# Side-chain changes in a minibinder against a bacterial ASCH domain-containing protein

The target is a bacterial ASCH domain-containing protein.

Target sequence: MEHKMKLLPEPFELIKTRKKVIEVRLNDEKRQKIKIGDTIVFSKLPDLNEKLRVKVVGLLHYETFEQLYRDIPFKYFGREGKTLEWMLESTYKIYTREQERKYGVLGIRIELLE

Starting binder: EEEELSEEERIVFDFLYMLYFGKPSGGYVYKDEDDEDVYILVDKNGKRKEIPEEEFNKILRKVLKRIEEEKEKKQ

Predicted starting complex, target first:
């Protein structure tokens, strides 16, 4: 199956340069459809002209973002050198704790298809 | 030297500034993970505002130009 997602330029470039190999999302209803072996096509905001095509090679399930960040070295998110506090602060500027409790967290291990 | 940013533009700029330069700052922006063409802006007080993707993209183009200017200043 092919999934389409949009990314801000900063995380897009992290994936393009292979600095980011795990994308982190809520495990909401849309993300629950992702299976290992599926394809994701990321389009770069705002013009959506530049795209990256990746294969899903792993799915990592956690109850909270903190559990994920304590389990996985930050370099896999392209965040080498950041503190846990920065990671959580930036995360909760995107997601609420209520959403986290409702859905849980999904780490999507990706591999660029060239 | 620079055009002043609207409130919405400032929210997006502050979030991108955090991503590119590593310092926590003001509000943030995220696309709803369910197939909606709507973005959520959150100000420094935690107040949420939804904007259409078309409007977000206009803001993003302006803010990205400003971010590139900031990168040049930091070289």
């Amino acid at each position: 199956m092919e999934h389409k997602m949009k990314l801000l330029p900063e995380p897009f470039e992290l994936i393009k340069t292979r600095k980011k190999v795990i994308e982190v999302r809520l495990n909401d209803e849309k993300r629950q459809k992702i299976k290992i072996g599926d394809t994701i096509v990321f389009s770069k905001l705002p013009d959506l002209n530049e795209k990256l095509r990746v294969k899903v090679v792993g799915l990592l399930h956690y109850e909270t973002f903190e559990q994920l960040y304590r389990d996985i070295p930050f370099k896999y998110f392209g965040r080498e050198g950041k503190t846990l506090e920065w990671m959580l602060e930036s995360t909760y500027k995107i997601y609420t704790r209520e959403q986290e409790r409702k859905y849980g967290v999904l780490g999507i291990r990706i591999e660029l298809l060239e | 030297e620079e055009e002043e940013l609207s409130e919405e533009e400032r929210i997006v700029f502050d979030f991108l500034y955090m991503l590119y330069f590593g310092k926590p700052s003001g509000g943030y922006v995220y696309k709803d993970e369910d197939d909606e063409d709507v973005y959520i802006l959150v100000d420094k007080n935690g107040k949420r505002k939804e904007i259409p993707e078309e409007e977000f993209n206009k803001i993003l183009r302006k803010v990205l130009k400003r971010i590139e200017e900031e990168k040049e200043k930091k070289q």

Every structure here is predicted, and every verdict on binding is computed from those structures rather than measured.

## Round 1: Y20R and D35Y

It would seem that Y20R and D35Y leave predicted affinity lower, so the starting design remains the running best. Y20, in the binder's first helix, rests against target E10 and hydrogen-bonds to its backbone. Arginine might complement that glutamate, yet R20 finds no lasting partner. Binder F15 and L19 also lose contact with target L8 and E10, respectively. Loop position 35 stays clear of the target, so the loosening around the helix is the likelier cause.

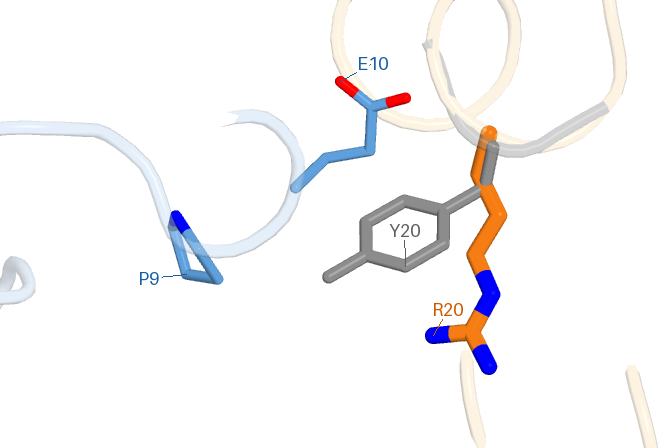
Y20R near target P9 and E10, with the old side chain in gray, the new one in orange and target residues in blue. Here and below, any dashes link polar atoms that lie close in one sampled model; the discussion ignores those that don't recur across predictions.

## Round 2: Y30F and L64W

The predicted consequence of Y30F and L64W is a loss in binding, and neither is kept. On the binder's first strand, F30 retains the tyrosine's contacts with target I94 and Y95 and adds K93 and T96. In the second helix, W64 meets target P9 as leucine does. Binder L19 slips off target E10, but the contacts do not clearly explain the decline.

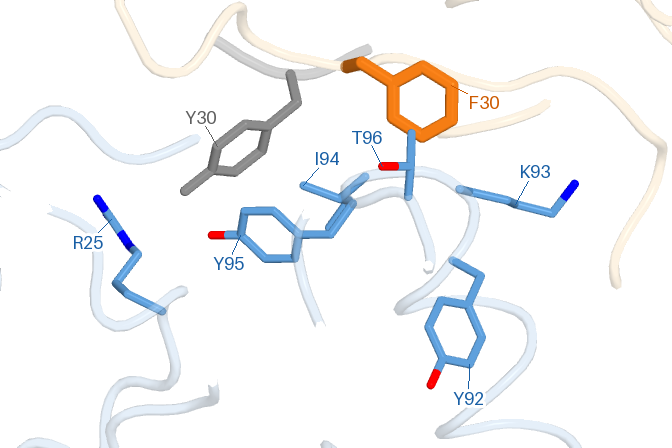
Y30F beside target R25, Y92, K93, I94, Y95 and T96.

## Round 3: S25W and L60W

S25W with L60W is predicted to be a severe impairment, and the pair is dropped. The variant cannot be placed reliably on the target. In the running best, loop residue S25 bonds through its backbone to target K93, while L60 in the second helix nestles against target L8, L45 and P46. Tryptophan may be too large for that hydrophobic patch, though either change could be responsible.

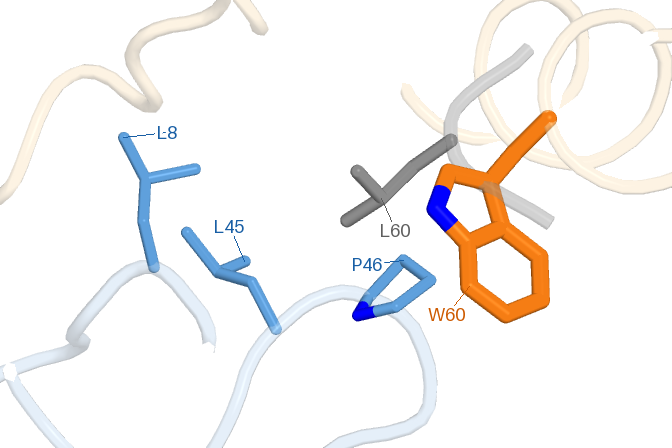
L60W with target L8, L45 and P46.

## Round 4: Y28F and L64A

With Y28F and L64A, the binder's modelled hold is essentially unchanged, and the running best stands. Strand residue F28 keeps the tyrosine's contact with target K93 and adds Y92, while A64 no longer reaches target P9. Unless the effects cancel, neither the hydroxyl at 28 nor the leucine at 64 seems essential.

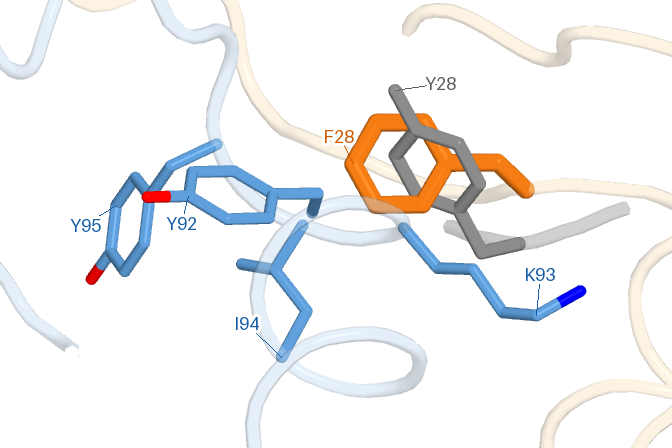
Y28F beside target Y92, K93, I94 and Y95.

## Round 5: P24Y and E33Y

With P24Y and E33Y installed, the binder is expected to prove about equivalent, so neither is adopted. Both sit in loops. Y24 adds target W86 to the proline's contact with E89. Y33 removes a negative charge near target D28 and lies against target L26, Y95 and Q99. The chemistry looks favorable, and the contacts do not reveal why it brings no gain.

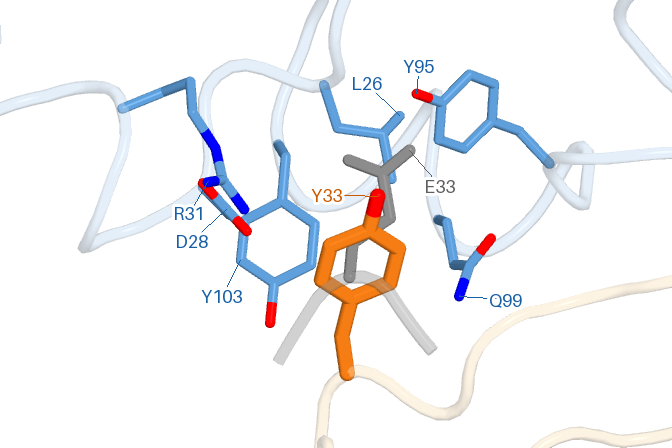
E33Y among target L26, D28, R31, Y95, Q99 and Y103, with the old binder laid onto the new pose.

## Round 6: F15E and E53Q

The F15E and E53Q variant performs far worse than the running best in prediction and is discarded. No dependable binding mode emerges. F15, in the first helix, ordinarily covers target L8 and I94, a nonpolar surface ill suited to a carboxylate. E53, in the second helix, forms a salt bridge with target K6 that neutral glutamine cannot make. Either loss could matter.

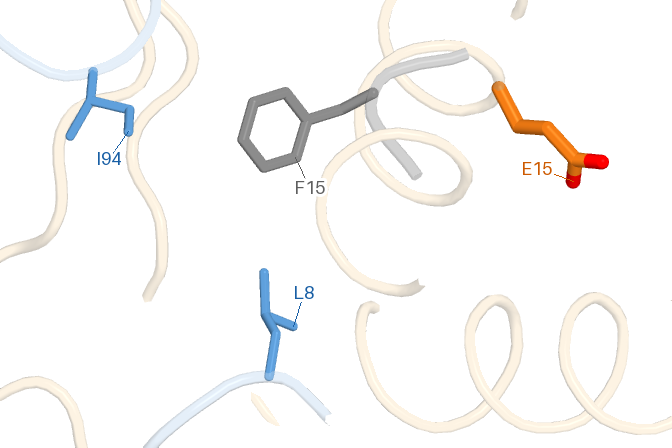
F15E near target L8 and I94, with the variant laid onto the earlier design's pose.

## Round 7: L19H and Y30R

L19H and Y30R appear to leave predicted affinity higher, and this variant becomes the running best. In the first helix, H19 lies against target W86, whereas leucine contacts E10. On the strand, R30 trades the tyrosine's packing against target I94 and Y95 for hydrogen bonds to the backbones of Y92 and Y95, plus contact with T96. Binder M18 also reaches target E89. Arginine's long, donor-rich side chain plausibly suits the backbone carbonyls at the end of this target helix, but the credit belongs to the pair.

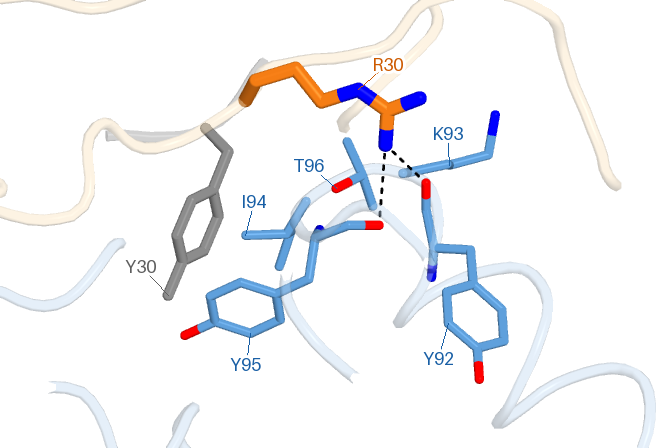
Y30R beside target Y92, K93, I94, Y95 and T96, with the old binder laid onto the new pose.

## Round 8: P24L and V29W

For P24L and V29W, the computed consequence is a large loss in binding, and both are set aside. L24 touches target W86 and E89, as the tolerated tyrosine does, which points suspicion toward strand position 29. W29 leans on target K93 and I94 but loses valine's backbone-to-backbone hydrogen bond with K93. Binder G27 and Y28 also release K93, although G26 gains a bond to it, and F15 leaves target L8. The bulky ring probably displaces the strand.

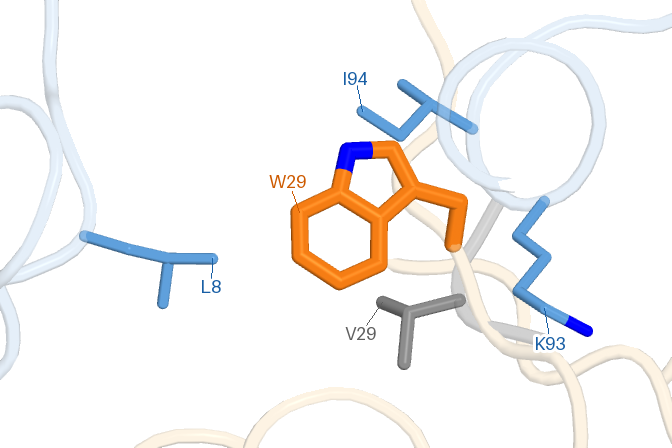
V29W with target L8, K93 and I94.

## Round 9: V29L and L64Q

V29L with L64Q is a probable impairment in the prediction and is not carried forward. L29 preserves the backbone bond to target K93, and Q64 still touches target P9. Binder D37 even gains a salt bridge with target K6, and F56 contacts target L8. These contacts leave the decline unexplained, though leucine generally favors strands less than valine does.

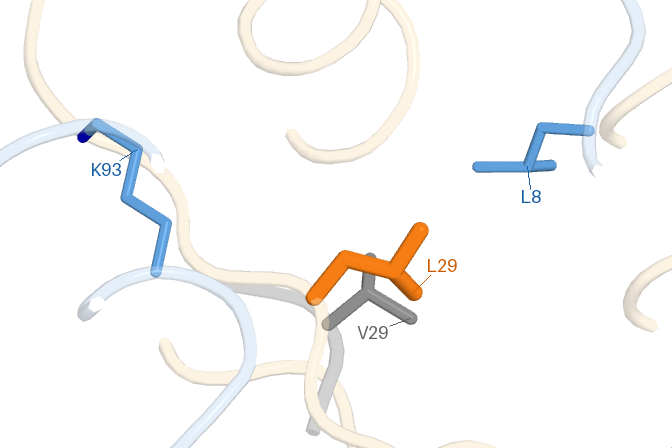
V29L near target L8 and K93.

## Round 10: G22M and D35W

In the G22M and D35W variant, the binder's predicted hold is much weaker, so the running best stays. Loop residue G22 only grazes target K82 and W86 in the running best, while M22 settles against K82 alone. W35 remains away from the target, and binder Y20 loses target E10. The loop may need glycine's backbone freedom, although an effect of W35 cannot be excluded.

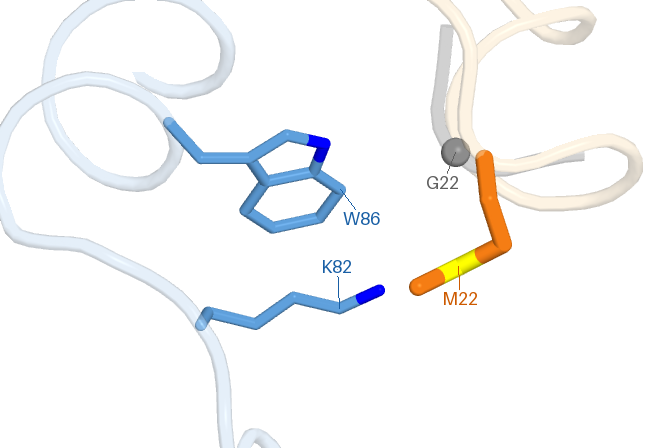
G22M near target K82 and W86.

## Round 11: Y39D and L60F

With Y39D and L60F installed, the binder is expected to be far inferior, and both are dropped. The model offers no trustworthy arrangement of the complex. Y39, on the second strand, merely brushes target L45 but may support the binder's fold. As in round 3, an aromatic ring replaces L60, again suggesting limited room against target L8, L45 and P46.

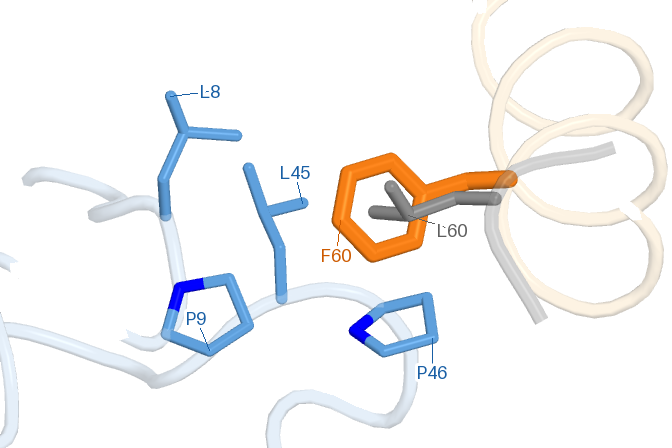
L60F with target L8, P9, L45 and P46.

## Round 12: R30H and D35V

The R30H and D35V variant is predicted to perform on par with the running best, which is retained. H30 gives up arginine's bonds to the target backbone and rests against target I94 and T96, while V35 makes no lasting contact. Binder G26 gains a backbone bond to target K93, which may compensate. Arginine's bonds therefore look replaceable, a reason not to credit round 7 to them alone.

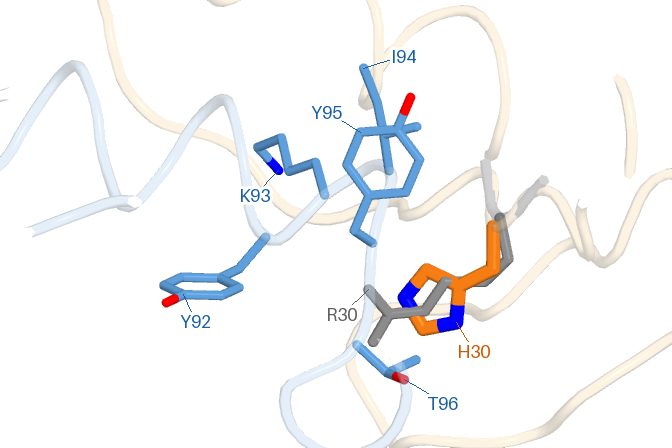
R30H beside target Y92, K93, I94, Y95 and T96.

## Round 13: S25R and Y28K

It would seem that S25R and Y28K leave predicted affinity higher, and both join the running best. R25 keeps serine's backbone bond to target K93, and K28 lies along K93 as tyrosine does, presumably through its aliphatic stem. The differences appear nearby: binder H19 gains a hydrogen bond to target S90, R30 gains one to the backbone of target K93, and Y20 loses target E10. Neither new charge forms a salt bridge with the target, so the pair may work by reseating its neighbors.

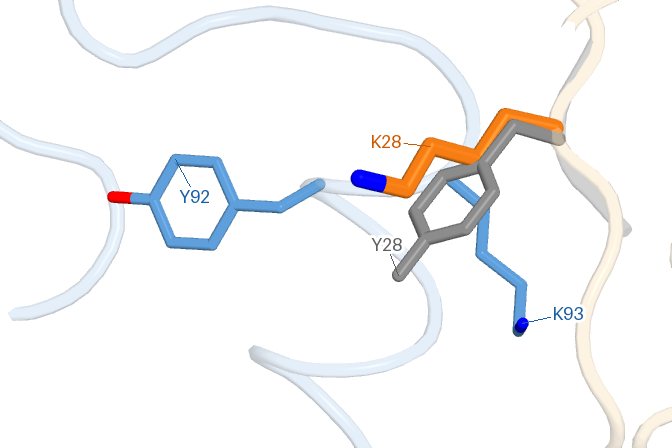
Y28K beside target Y92 and K93.

## Round 14: F15N and K31R

The modelled consequence of F15N and K31R is weaker binding, and neither is kept. F15 spans target L8, K93 and I94, whereas the small, polar N15 only skims K93. On the strand, K31 hardly reaches target Q99, and R31 gains a backbone-to-backbone bond with target I94. However, binder R30 loses its bond to target K93, and E36 its packing against target K30. Together with round 6, this suggests that position 15 needs a sizable hydrophobic group.

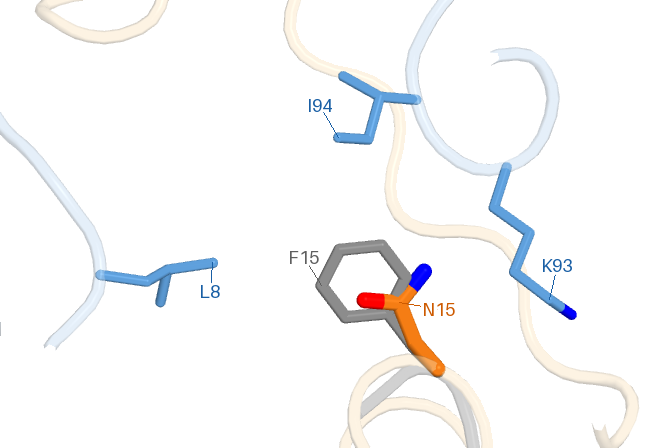
F15N with target L8, K93 and I94.

## Round 15: M18P and N57Q

M18P with N57Q is computed to be a major impairment, and the running best stands. Q57, in the second helix, preserves asparagine's packing and hydrogen bond with target P46. M18 stretches across target W86, E89, S90 and K93, but P18 makes only a glancing contact with K93. Binder H19 also loses target W86 and S90, and G22 its backbone bond to W86. Proline is the likely cause, since it shortens the side chain and tends to disrupt helices.

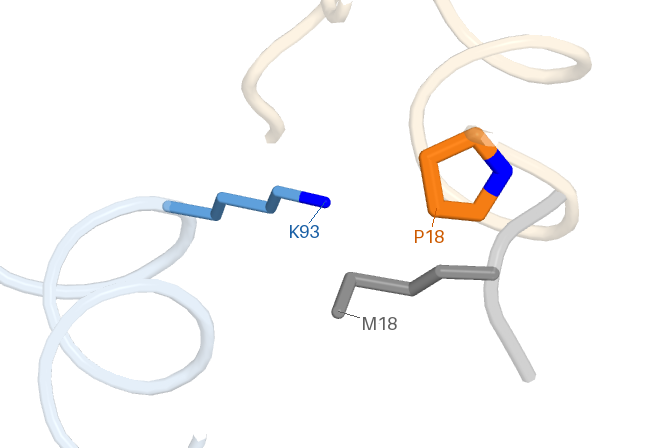
M18P near target K93, with the old binder laid onto the new pose.

## Round 16: P24F and E50K

With P24F and E50K, the binder's predicted hold is about the same, and neither is adopted. F24 extends the proline's contact with target E89 to W86 and S90. Meanwhile, binder M18 and H19 both lose W86, and M18 loses E89, so the ring seems to take over surface already in use. Position 50, on the third strand, stays off the target with either charge.

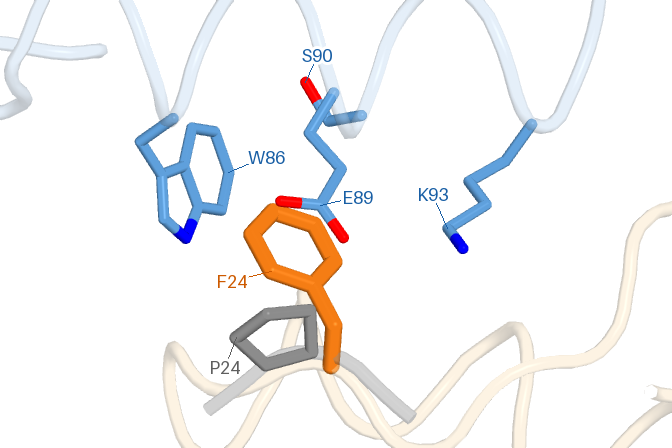
P24F with target W86, E89, S90 and K93.

## Round 17: R10Q and N57A

With R10Q and N57A installed, the binder should prove roughly equivalent by prediction, leaving the running best in place. Position 10 in the first helix has no persistent target contact before or after. A57 still touches target P46 but cannot hydrogen-bond to its backbone, and binder E33 loses a bond to target Q99. Both bonds appear dispensable.

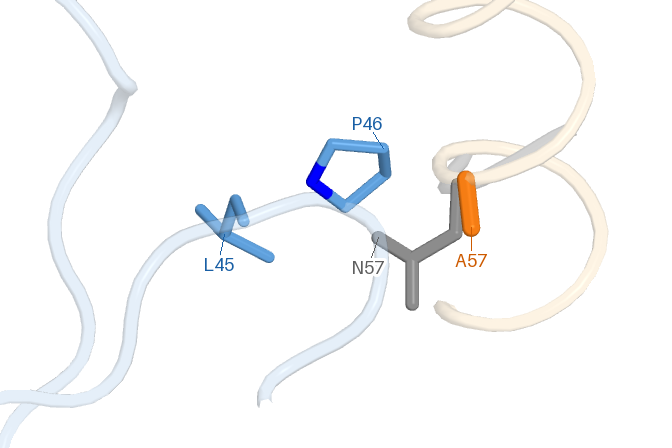
N57A near target L45 and P46.

## Round 18: G22I and L60A

The G22I and L60A variant fares far worse than the running best in the model and is discarded. Its position on the target is left uncertain. Branched isoleucine may distort the loop where G22 bonds through its backbone to target W86, and alanine would leave a gap against target L8, L45 and P46. Both positions also feature in earlier large losses, so the blame cannot be divided.

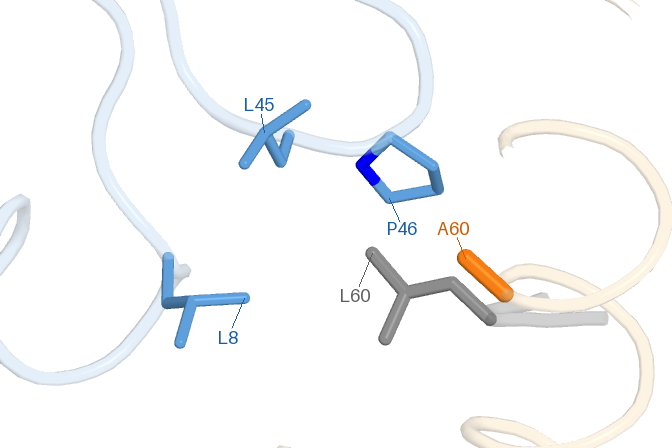
L60A with target L8, L45 and P46.

## Round 19: E2F and N57L

E2F and N57L seem to leave predicted affinity where it was, and neither is kept. Position 2, in the N-terminal loop, remains away from the target. L57, like alanine, touches target P46 without the hydrogen bond. Binder L16 and L64 gain contacts with target L8 and P46, respectively, while R30 loses its bond to target K93, with no evident net effect.

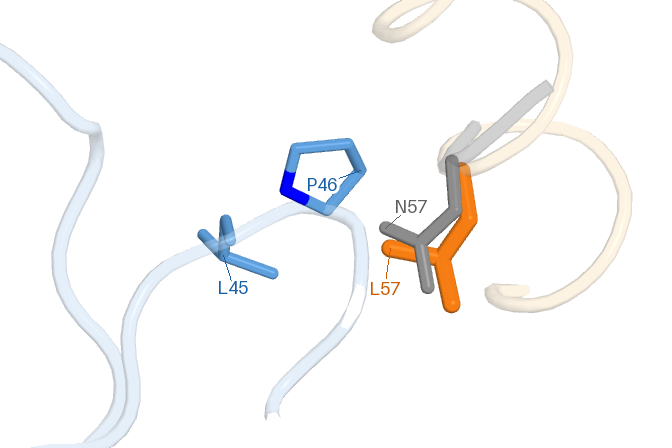
N57L near target L45 and P46.

## The final design

The best design overall comes from round 13 and carries L19H, S25R, Y28K and Y30R. It is predicted to bind far better than the starting design, with a confidently modelled interface.

Final binder: EEEELSEEERIVFDFLYMHYFGKPRGGKVRKDEDDEDVYILVDKNGKRKEIPEEEFNKILRKVLKRIEEEKEKKQ

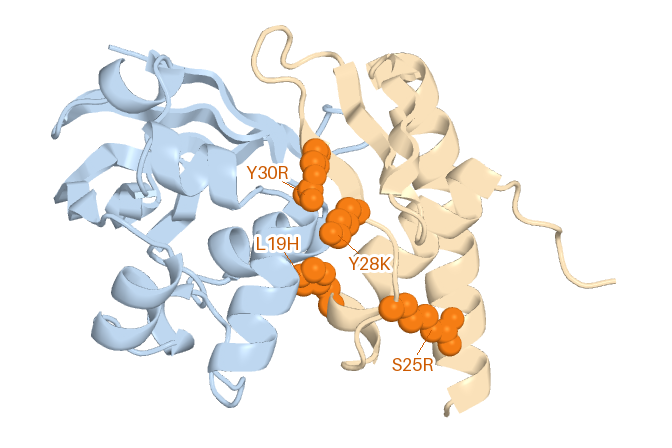
The whole final complex, with the target in pale blue, the binder in pale orange and the side chains that differ from the start as orange spheres.

## What the predictions favor for this target

Because all changes come in pairs, preferences at single positions are inferences. The predictions favor two hydrophobic anchors on the binder: phenylalanine at 15 against target L8 and I94, and leucine at 60 against target L8, L45 and P46. Every variant that puts a polar residue at 15, or a larger or smaller one at 60, is predicted to bind less well.

Along the target helix from W86 to I94, they favor methionine at binder position 18 for broad packing, histidine at 19 to meet W86 and S90, and glycine at 22. Target K93 is the hub, bonded by the backbones of binder R25, G27 and V29 and flanked by K28. Long, basic side chains suit binder positions 25, 28 and 30, with histidine also tolerated at 30. At the edges, binder D37 and E53 pair with target K6, E36 with target K30 and R31, and R61 with target D47, although none of these salt bridges is tested alone.

The changes to avoid are proline at 18, bulky side chains at 22 and anything larger than valine at 29. Position 57 is permissive, and variants with aromatic rings at 24 or 33 add contacts without improving predicted binding.